A protein surface that mixes positively charged arginines with exposed isoleucine, leucine and tryptophan poses an awkward problem: a binder has to cover the greasy groups without stranding the charges away from water. Here that surface belonged to HicA, the toxin of a toxin-antitoxin system from Acidobacteriaceae, and the binder was a 124-residue nanobody. All structures and changes in binding were computed predictions, and none was checked by measurement.

Target sequence: MKVPRSVNGIDFANHLIRRWHFVELRQTGSHIIVRTETPSRRTLSIPAHKPLRSGTFQDLLDDVAHHKGLSREDVLRDL

Starting nanobody: QVQLQESGGGLVQTGGSLRLSCKASGRTSSIDTTAWSRQAPGKQREFVASINSSDGFTYYSGSVKGRFTVSRDNAKETVYLQMNDLKPEDSAVYYCAAIVVEERGTLLRRIAYWGRGTQVTVSS

Structure prediction before any mutation:
């Protein structure tokens, strides 16, 4: 599986909601606020850019992977 | 739209094993993820394990990783939780949940359908 080079912010948020036990709390301005309770509570702010800037995407991806105890590849499965 | 029935709970000694079943019926093709949770008396419900319908990927809480295995039999519409090396702190009502994802505008919304639960009691 290849890591995507660009991902829309809404699509990344929806991926986390579908696959990684996140729920949407609200959309504040141009950001989507999502939260997971597993393994513990963590909230992310995802810019709704089309696409996410590469650095922002990598940071968000690393945040989720670290929190969930997963590899980047695991987080991106079926994206 | 999705109904779940857990079975396989019971009384077991410390170090023992038990296999729980979660039989799904109704609109089972809409399920994105099946998850196991548990609730001990006086405690909040906590996540145990999940399995994705699309690729079978499994995810475990730290407290059960290495001891519990979640698996699926598609022909029977059943998800299992194999629990090995059971400890008294694993005693709880175990619930399965079917997670269905609904499109609401541009964002997805999760809907959970819960089973009634099955009691697991681990004696010392």

Residues were numbered sequentially along each chain, not by an antibody scheme. In the starting model, the binder's CDR3 loop laid Thr106, Leu107, Leu108 and Arg110 across a patch that included target Ile10, Asn14, Ile17 and Ile32. In CDR2, Phe57 and Tyr59 covered the area around target Trp20, Lys68 and Leu70, while Asp32 in CDR1 paired with target Arg18. Each candidate was made from the best design so far and compared with it.

When it came to S54N with Y59F, predicted binding to the target got worse. Binder Tyr59 had rested against target Lys68 and Leu70 and hydrogen-bonded to the Lys68 backbone. Phenylalanine, lacking the hydroxyl, kept only the Leu70 contact. Binder Ser54 had grazed target Arg19 and Asp78, whereas Asn54 found no steady partner. Either swap could have contributed, and neither was kept.

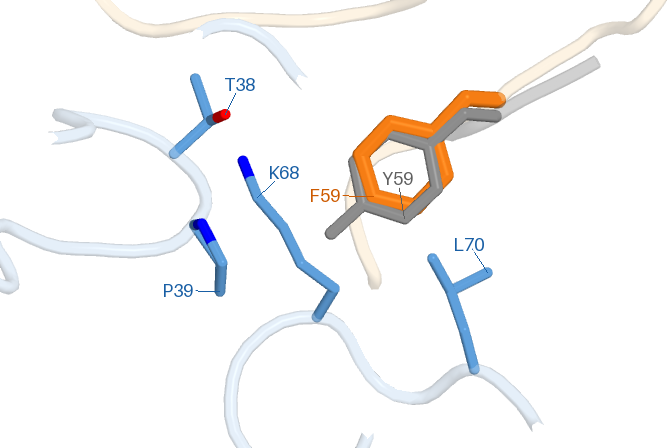
Y59F is shown near target Lys68 and Leu70, with the old side chain gray, the new one orange and target residues blue. Only one of the repeated predictions is pictured each time, with dashes for its possible hydrogen bonds; the text goes by what most predictions agree on, which may be fewer bonds.

R110Y in the binder was predicted to weaken binding severely. Arg110 had lain against target Ile17 and hydrogen-bonded to its backbone and to target His21. The tyrosine candidate could not be placed reliably on the target, so its contacts were unknown, and it was dropped. A bulky, rigid ring may have fitted poorly where a flexible chain had lain.

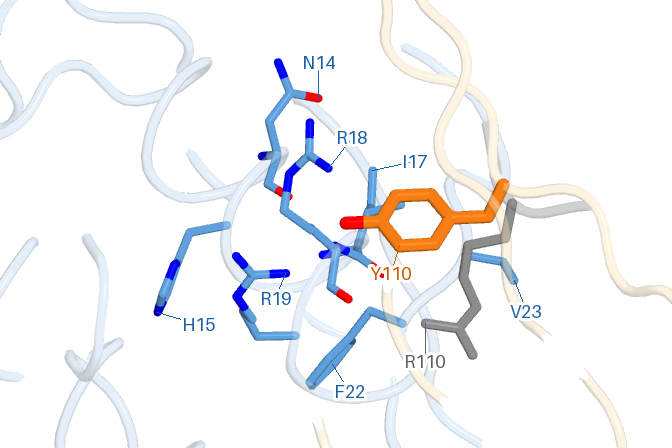
R110Y is laid onto the earlier design's pose, near target Ile17, Arg18 and Val23.

The L107F variant's computed binding roughly matched that of the best design so far. Binder Leu107 had nestled against target Glu24 and Ile32, and phenylalanine kept both while also reaching target Ile10. The site apparently had room for a larger hydrophobic group but did not reward it, so leucine stayed.

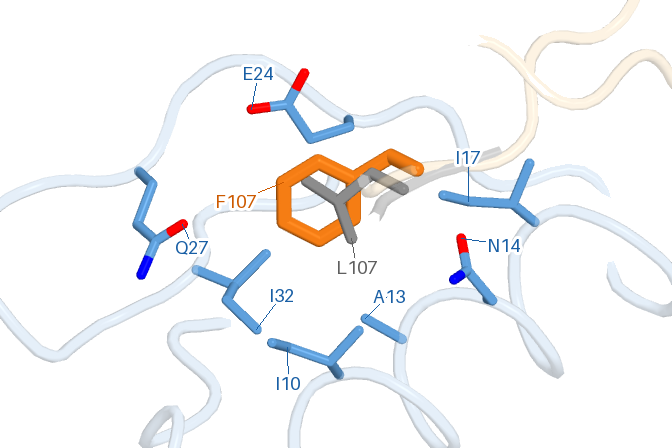
L107F is shown with target Ile10, Glu24 and Ile32.

With D32N and V100I together, predicted binding got better. Binder Asp32 had formed a salt bridge with target Arg18, which neutral Asn32 only brushed. Position 100 in CDR3 made no lasting target contact as either valine or isoleucine. Elsewhere, binder Asp55 gained a salt bridge with target Arg19. These contacts did not clearly explain the gain or single out a swap, and both were carried forward.

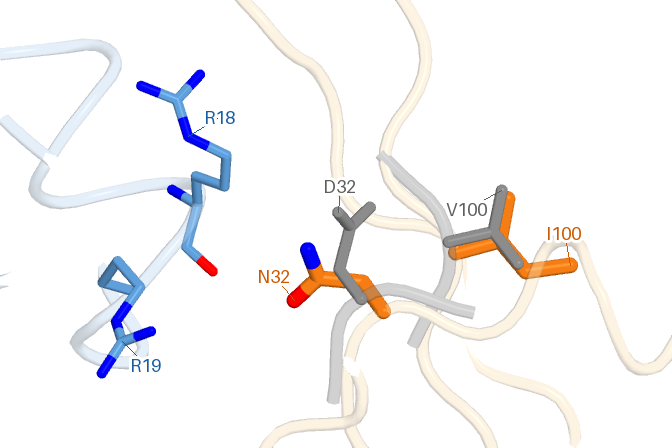
D32N and V100I are shown with target Arg18 and Arg19.

F57P in the binder greatly weakened modelled binding. The Phe57 ring had leaned on target Trp20 and Arg77, while proline reached only Trp20. Some new contacts appeared, but binder Ser50 and Arg110 lost their hydrogen bonds to target His21, and binder Tyr59 left target Leu70. Removing the aromatic surface and constraining the backbone probably disturbed how CDR2 sat. Phe57 was retained.

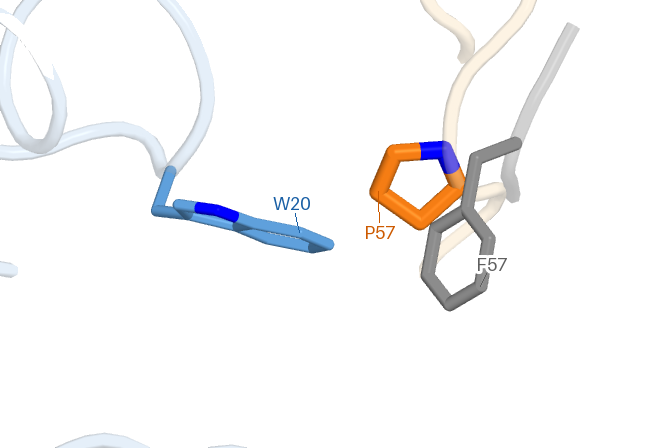
F57P is shown beside target Trp20, with the old binder laid onto the new pose.

The N52T variant's predicted binding paralleled that of the best design so far. Asparagine and threonine at this CDR2 position both merely skimmed target Arg19, so exchanging one small neutral polar group for another seemed to matter little. Binder Arg110 gained a hydrogen bond to the backbone of target Arg18 without evident benefit, and the swap was not adopted.

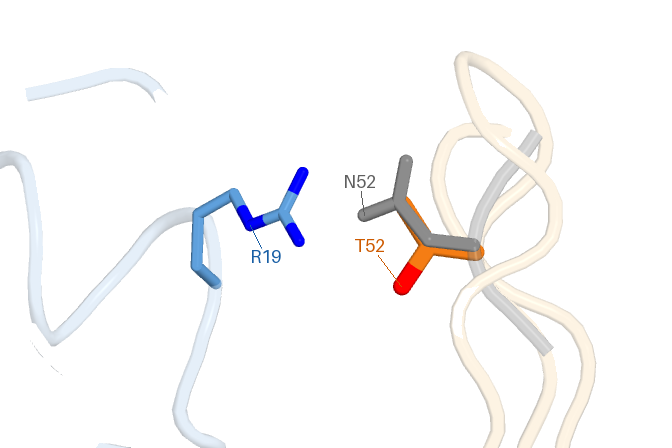
N52T is shown beside target Arg19.

As for L107G, computed binding got far worse. With no side chain, binder Gly107 gave up leucine's contacts with target Glu24 and Ile32 and made only glancing contact with target Asn14. The likely cost was lost hydrophobic burial, perhaps compounded by a floppier CDR3. Leucine remained in place.

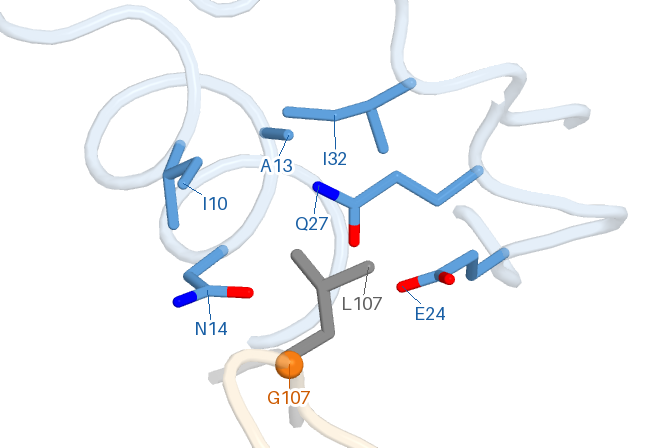
L107G is shown with target Asn14, Glu24 and Ile32.

S54R in the binder left predicted binding about as it was. Ser54 had sat at the fringe of target Arg19 and Asp78, and arginine only grazed Asp78. The opposite charges formed no salt bridge in the model, possibly because the long side chain stayed mostly in water. Serine was kept.

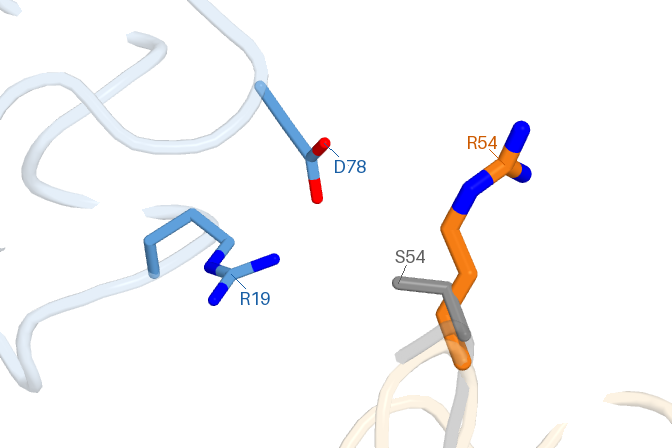
S54R is shown with target Arg19 and Asp78.

The variant with Y59F and I99T ran level with the best design so far in modelled binding. Binder Phe59 lost tyrosine's hydrogen bond to the target Lys68 backbone and its Leu70 contact, settling against target Trp20, His21 and Lys68. In CDR3, Thr99 lost isoleucine's faint contact with target His21. Other gains and losses spread across the interface and may have cancelled out. The pair was set aside, though it suggested that the tyrosine hydroxyl was dispensable in this setting.

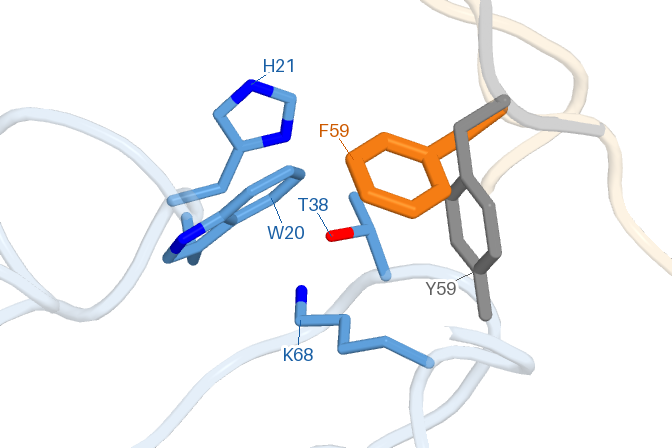
Y59F is shown with target Trp20, His21 and Lys68, with the old binder laid onto the new pose.

When it came to T106K with L107K, predicted binding fell sharply. Binder Thr106 had touched target Ile10 and made a backbone hydrogen bond to target Asn14, which Lys106 scarcely reached. Binder Lys107 gained a salt bridge with target Glu24 and a hydrogen bond to Gln27, but lost leucine's contact with target Ile32. Binder Leu108 also lost its backbone bond to Asn14. The new polar contacts apparently could not replace the loop's close fit, and the pair was discarded.

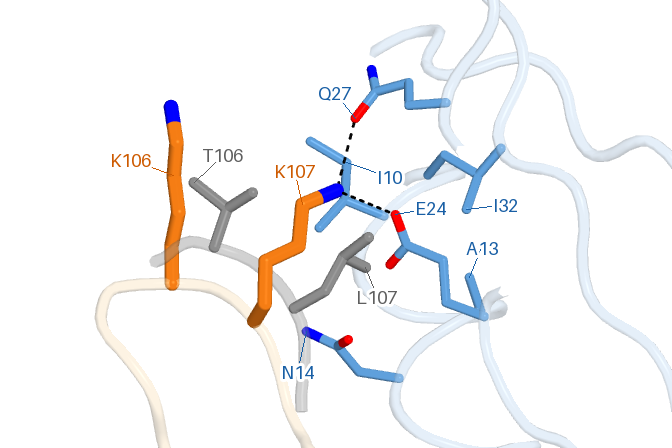
T106K and L107K are shown with target Ile10, Asn14, Glu24, Gln27 and Ile32.

T33Q and N52D in the binder strengthened computed binding. Thr33 in CDR1 had hardly met target His21, whereas the longer Gln33 hydrogen-bonded to the backbone of target Arg19. Binder Asp52 replaced asparagine's slight touch on Arg19 with salt bridges to target Arg19 and Arg77, a natural match for a carboxylate. Binder Asn32 and Ser54 also gained hydrogen bonds, to the target's Arg18 backbone and Arg19 respectively. This polar network plausibly explained the gain, and both swaps were carried forward with their separate shares unknown.

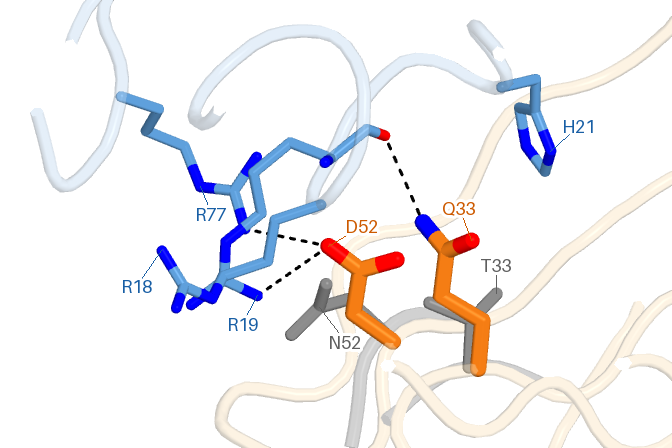
T33Q and N52D are shown with target Arg18, Arg19, His21 and Arg77.

The variant with D52L and V101L was predicted to bind about as well as the best design so far. Binder Leu52 gave up aspartate's salt bridges and instead lay along target Arg19, while Leu101 in CDR3 pressed against target Arg18, which valine had only brushed. Binder Gln33 moved its hydrogen bond to target His21. Arginine has a hydrocarbon stem as well as a charge, so nonpolar contact may have offset the lost ion pairs. Neither swap was kept.

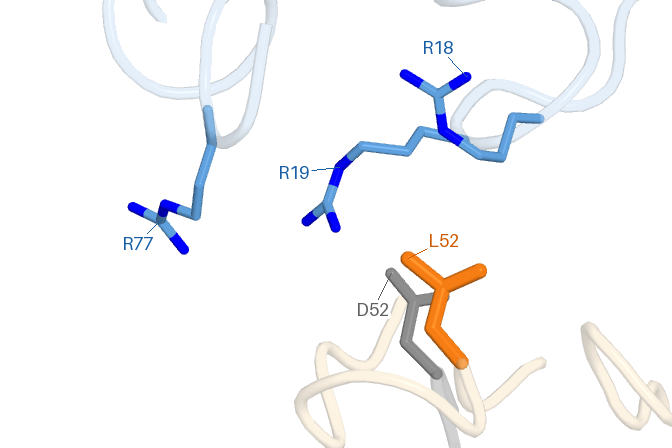
D52L is shown with target Arg18, Arg19 and Arg77.

With R110P, modelled binding got better. Proline preserved the contacts of binder Arg110 with target Ile17 and Val23 but lost its hydrogen bonds to the Ile17 backbone and His21. Phe47 in the binder's framework gained contact with target His21. Proline may have steadied CDR3 in a suitable shape, and removing a positive charge near an arginine-rich surface may also have helped. The swap was carried forward.

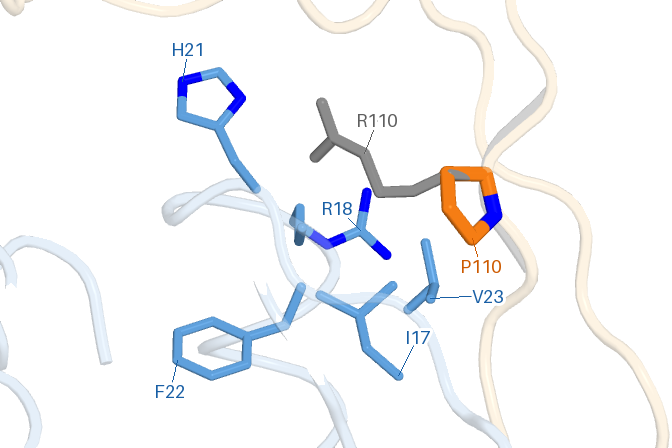
R110P is shown with target Ile17, His21 and Val23.

Y59W in the binder left expected binding essentially unchanged. Tyr59 had by then been touching target Trp20, Lys68 and Leu70 and bonding to the Lys68 backbone. Tryptophan kept Trp20 and Lys68 and added target His21, but lost Leu70 and the hydrogen bond. One aromatic ring seemed able to stand in for another, and tyrosine stayed.

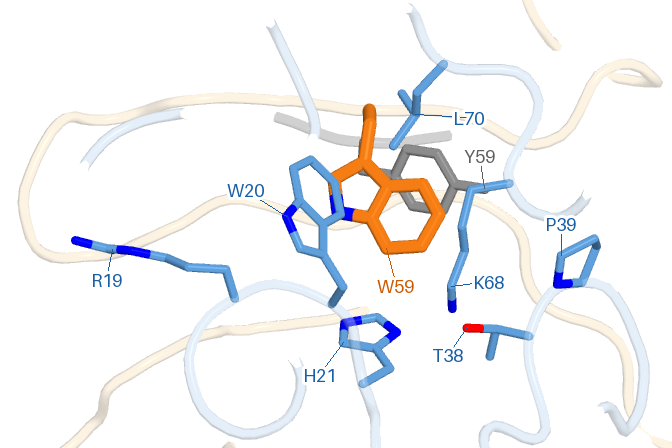
Y59W is shown with target Trp20, His21, Lys68 and Leu70.

The variant with N32T and L107N fell far short of the best design so far in predicted binding. Binder Thr32 lost asparagine's hydrogen bond to the target Arg18 backbone. Binder Asn107 left target Glu24 and Ile32 for fleeting contact with Leu25 and Arg26. The pose shifted, and binder Tyr59 and Thr106 lost contacts too. A polar amide was probably a poor substitute for leucine, although the swaps were not separated. Both were dropped.

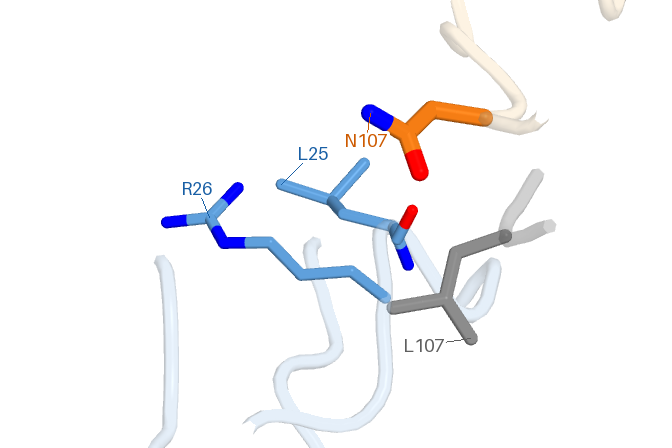
L107N is shown near target Leu25 and Arg26, with the old binder laid onto the new pose.

As for N32R with L107V, computed binding got much worse. Binder Arg32 lost the hydrogen bond to the target Arg18 backbone and lay against that residue, bringing positive charge close to both Arg18 and Arg19. Binder Asp52 lost its salt bridge with target Arg77. Val107 still met target Glu24 and Ile32, as leucine had, so repulsion was a plausible cause, though valine's shorter reach could also have mattered. The pair was rejected.

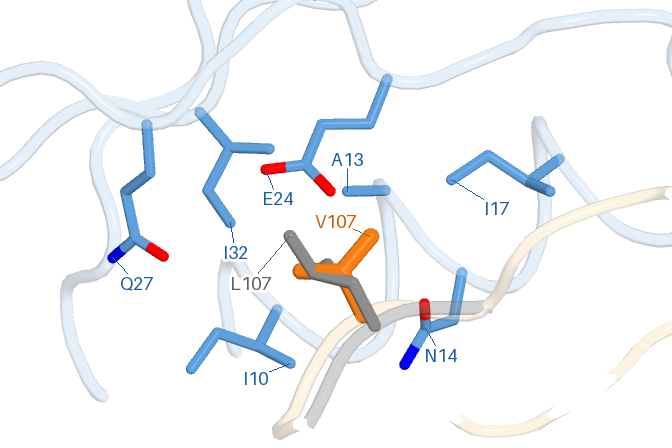
L107V is shown with target Ile10, Glu24 and Ile32.

The best design overall carried D32N, T33Q, N52D, V100I and R110P. It was predicted to bind far better than the starting nanobody, and its interface was modelled with confidence.

Final nanobody: QVQLQESGGGLVQTGGSLRLSCKASGRTSSINQTAWSRQAPGKQREFVASIDSSDGFTYYSGSVKGRFTVSRDNAKETVYLQMNDLKPEDSAVYYCAAIIVEERGTLLRPIAYWGRGTQVTVSS

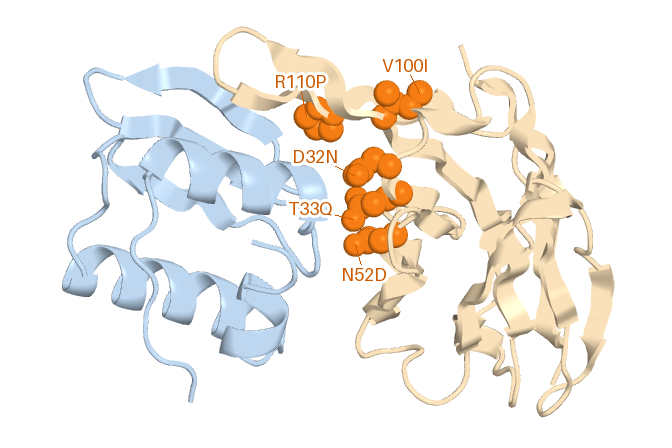
The whole final complex is shown with the target pale blue, the binder pale orange and the side chains that differ from the start as orange spheres.

Taken together, the predictions favored a binder anchored by a sizeable hydrophobic residue at 107, leucine or phenylalanine, against target Glu24 and Ile32, and by Phe57 against target Trp20 and Arg77. Binder Thr106 and Leu108 held target Asn14 through backbone hydrogen bonds, a compact proline at 110 suited target Ile17 and Val23, and position 59 accepted more than one aromatic ring. Facing target Arg18, Arg19 and Arg77, the favored combination was neutral amides at binder positions 32 and 33 with aspartate at 52, although leucines at 52 and 101 together did about as well. The predictions argued against glycine at 107, proline at 57 and tyrosine at 110. On the less certain evidence of paired swaps, they also disfavored lysines at 106 and 107, asparagine or valine at 107, and threonine or arginine at 32.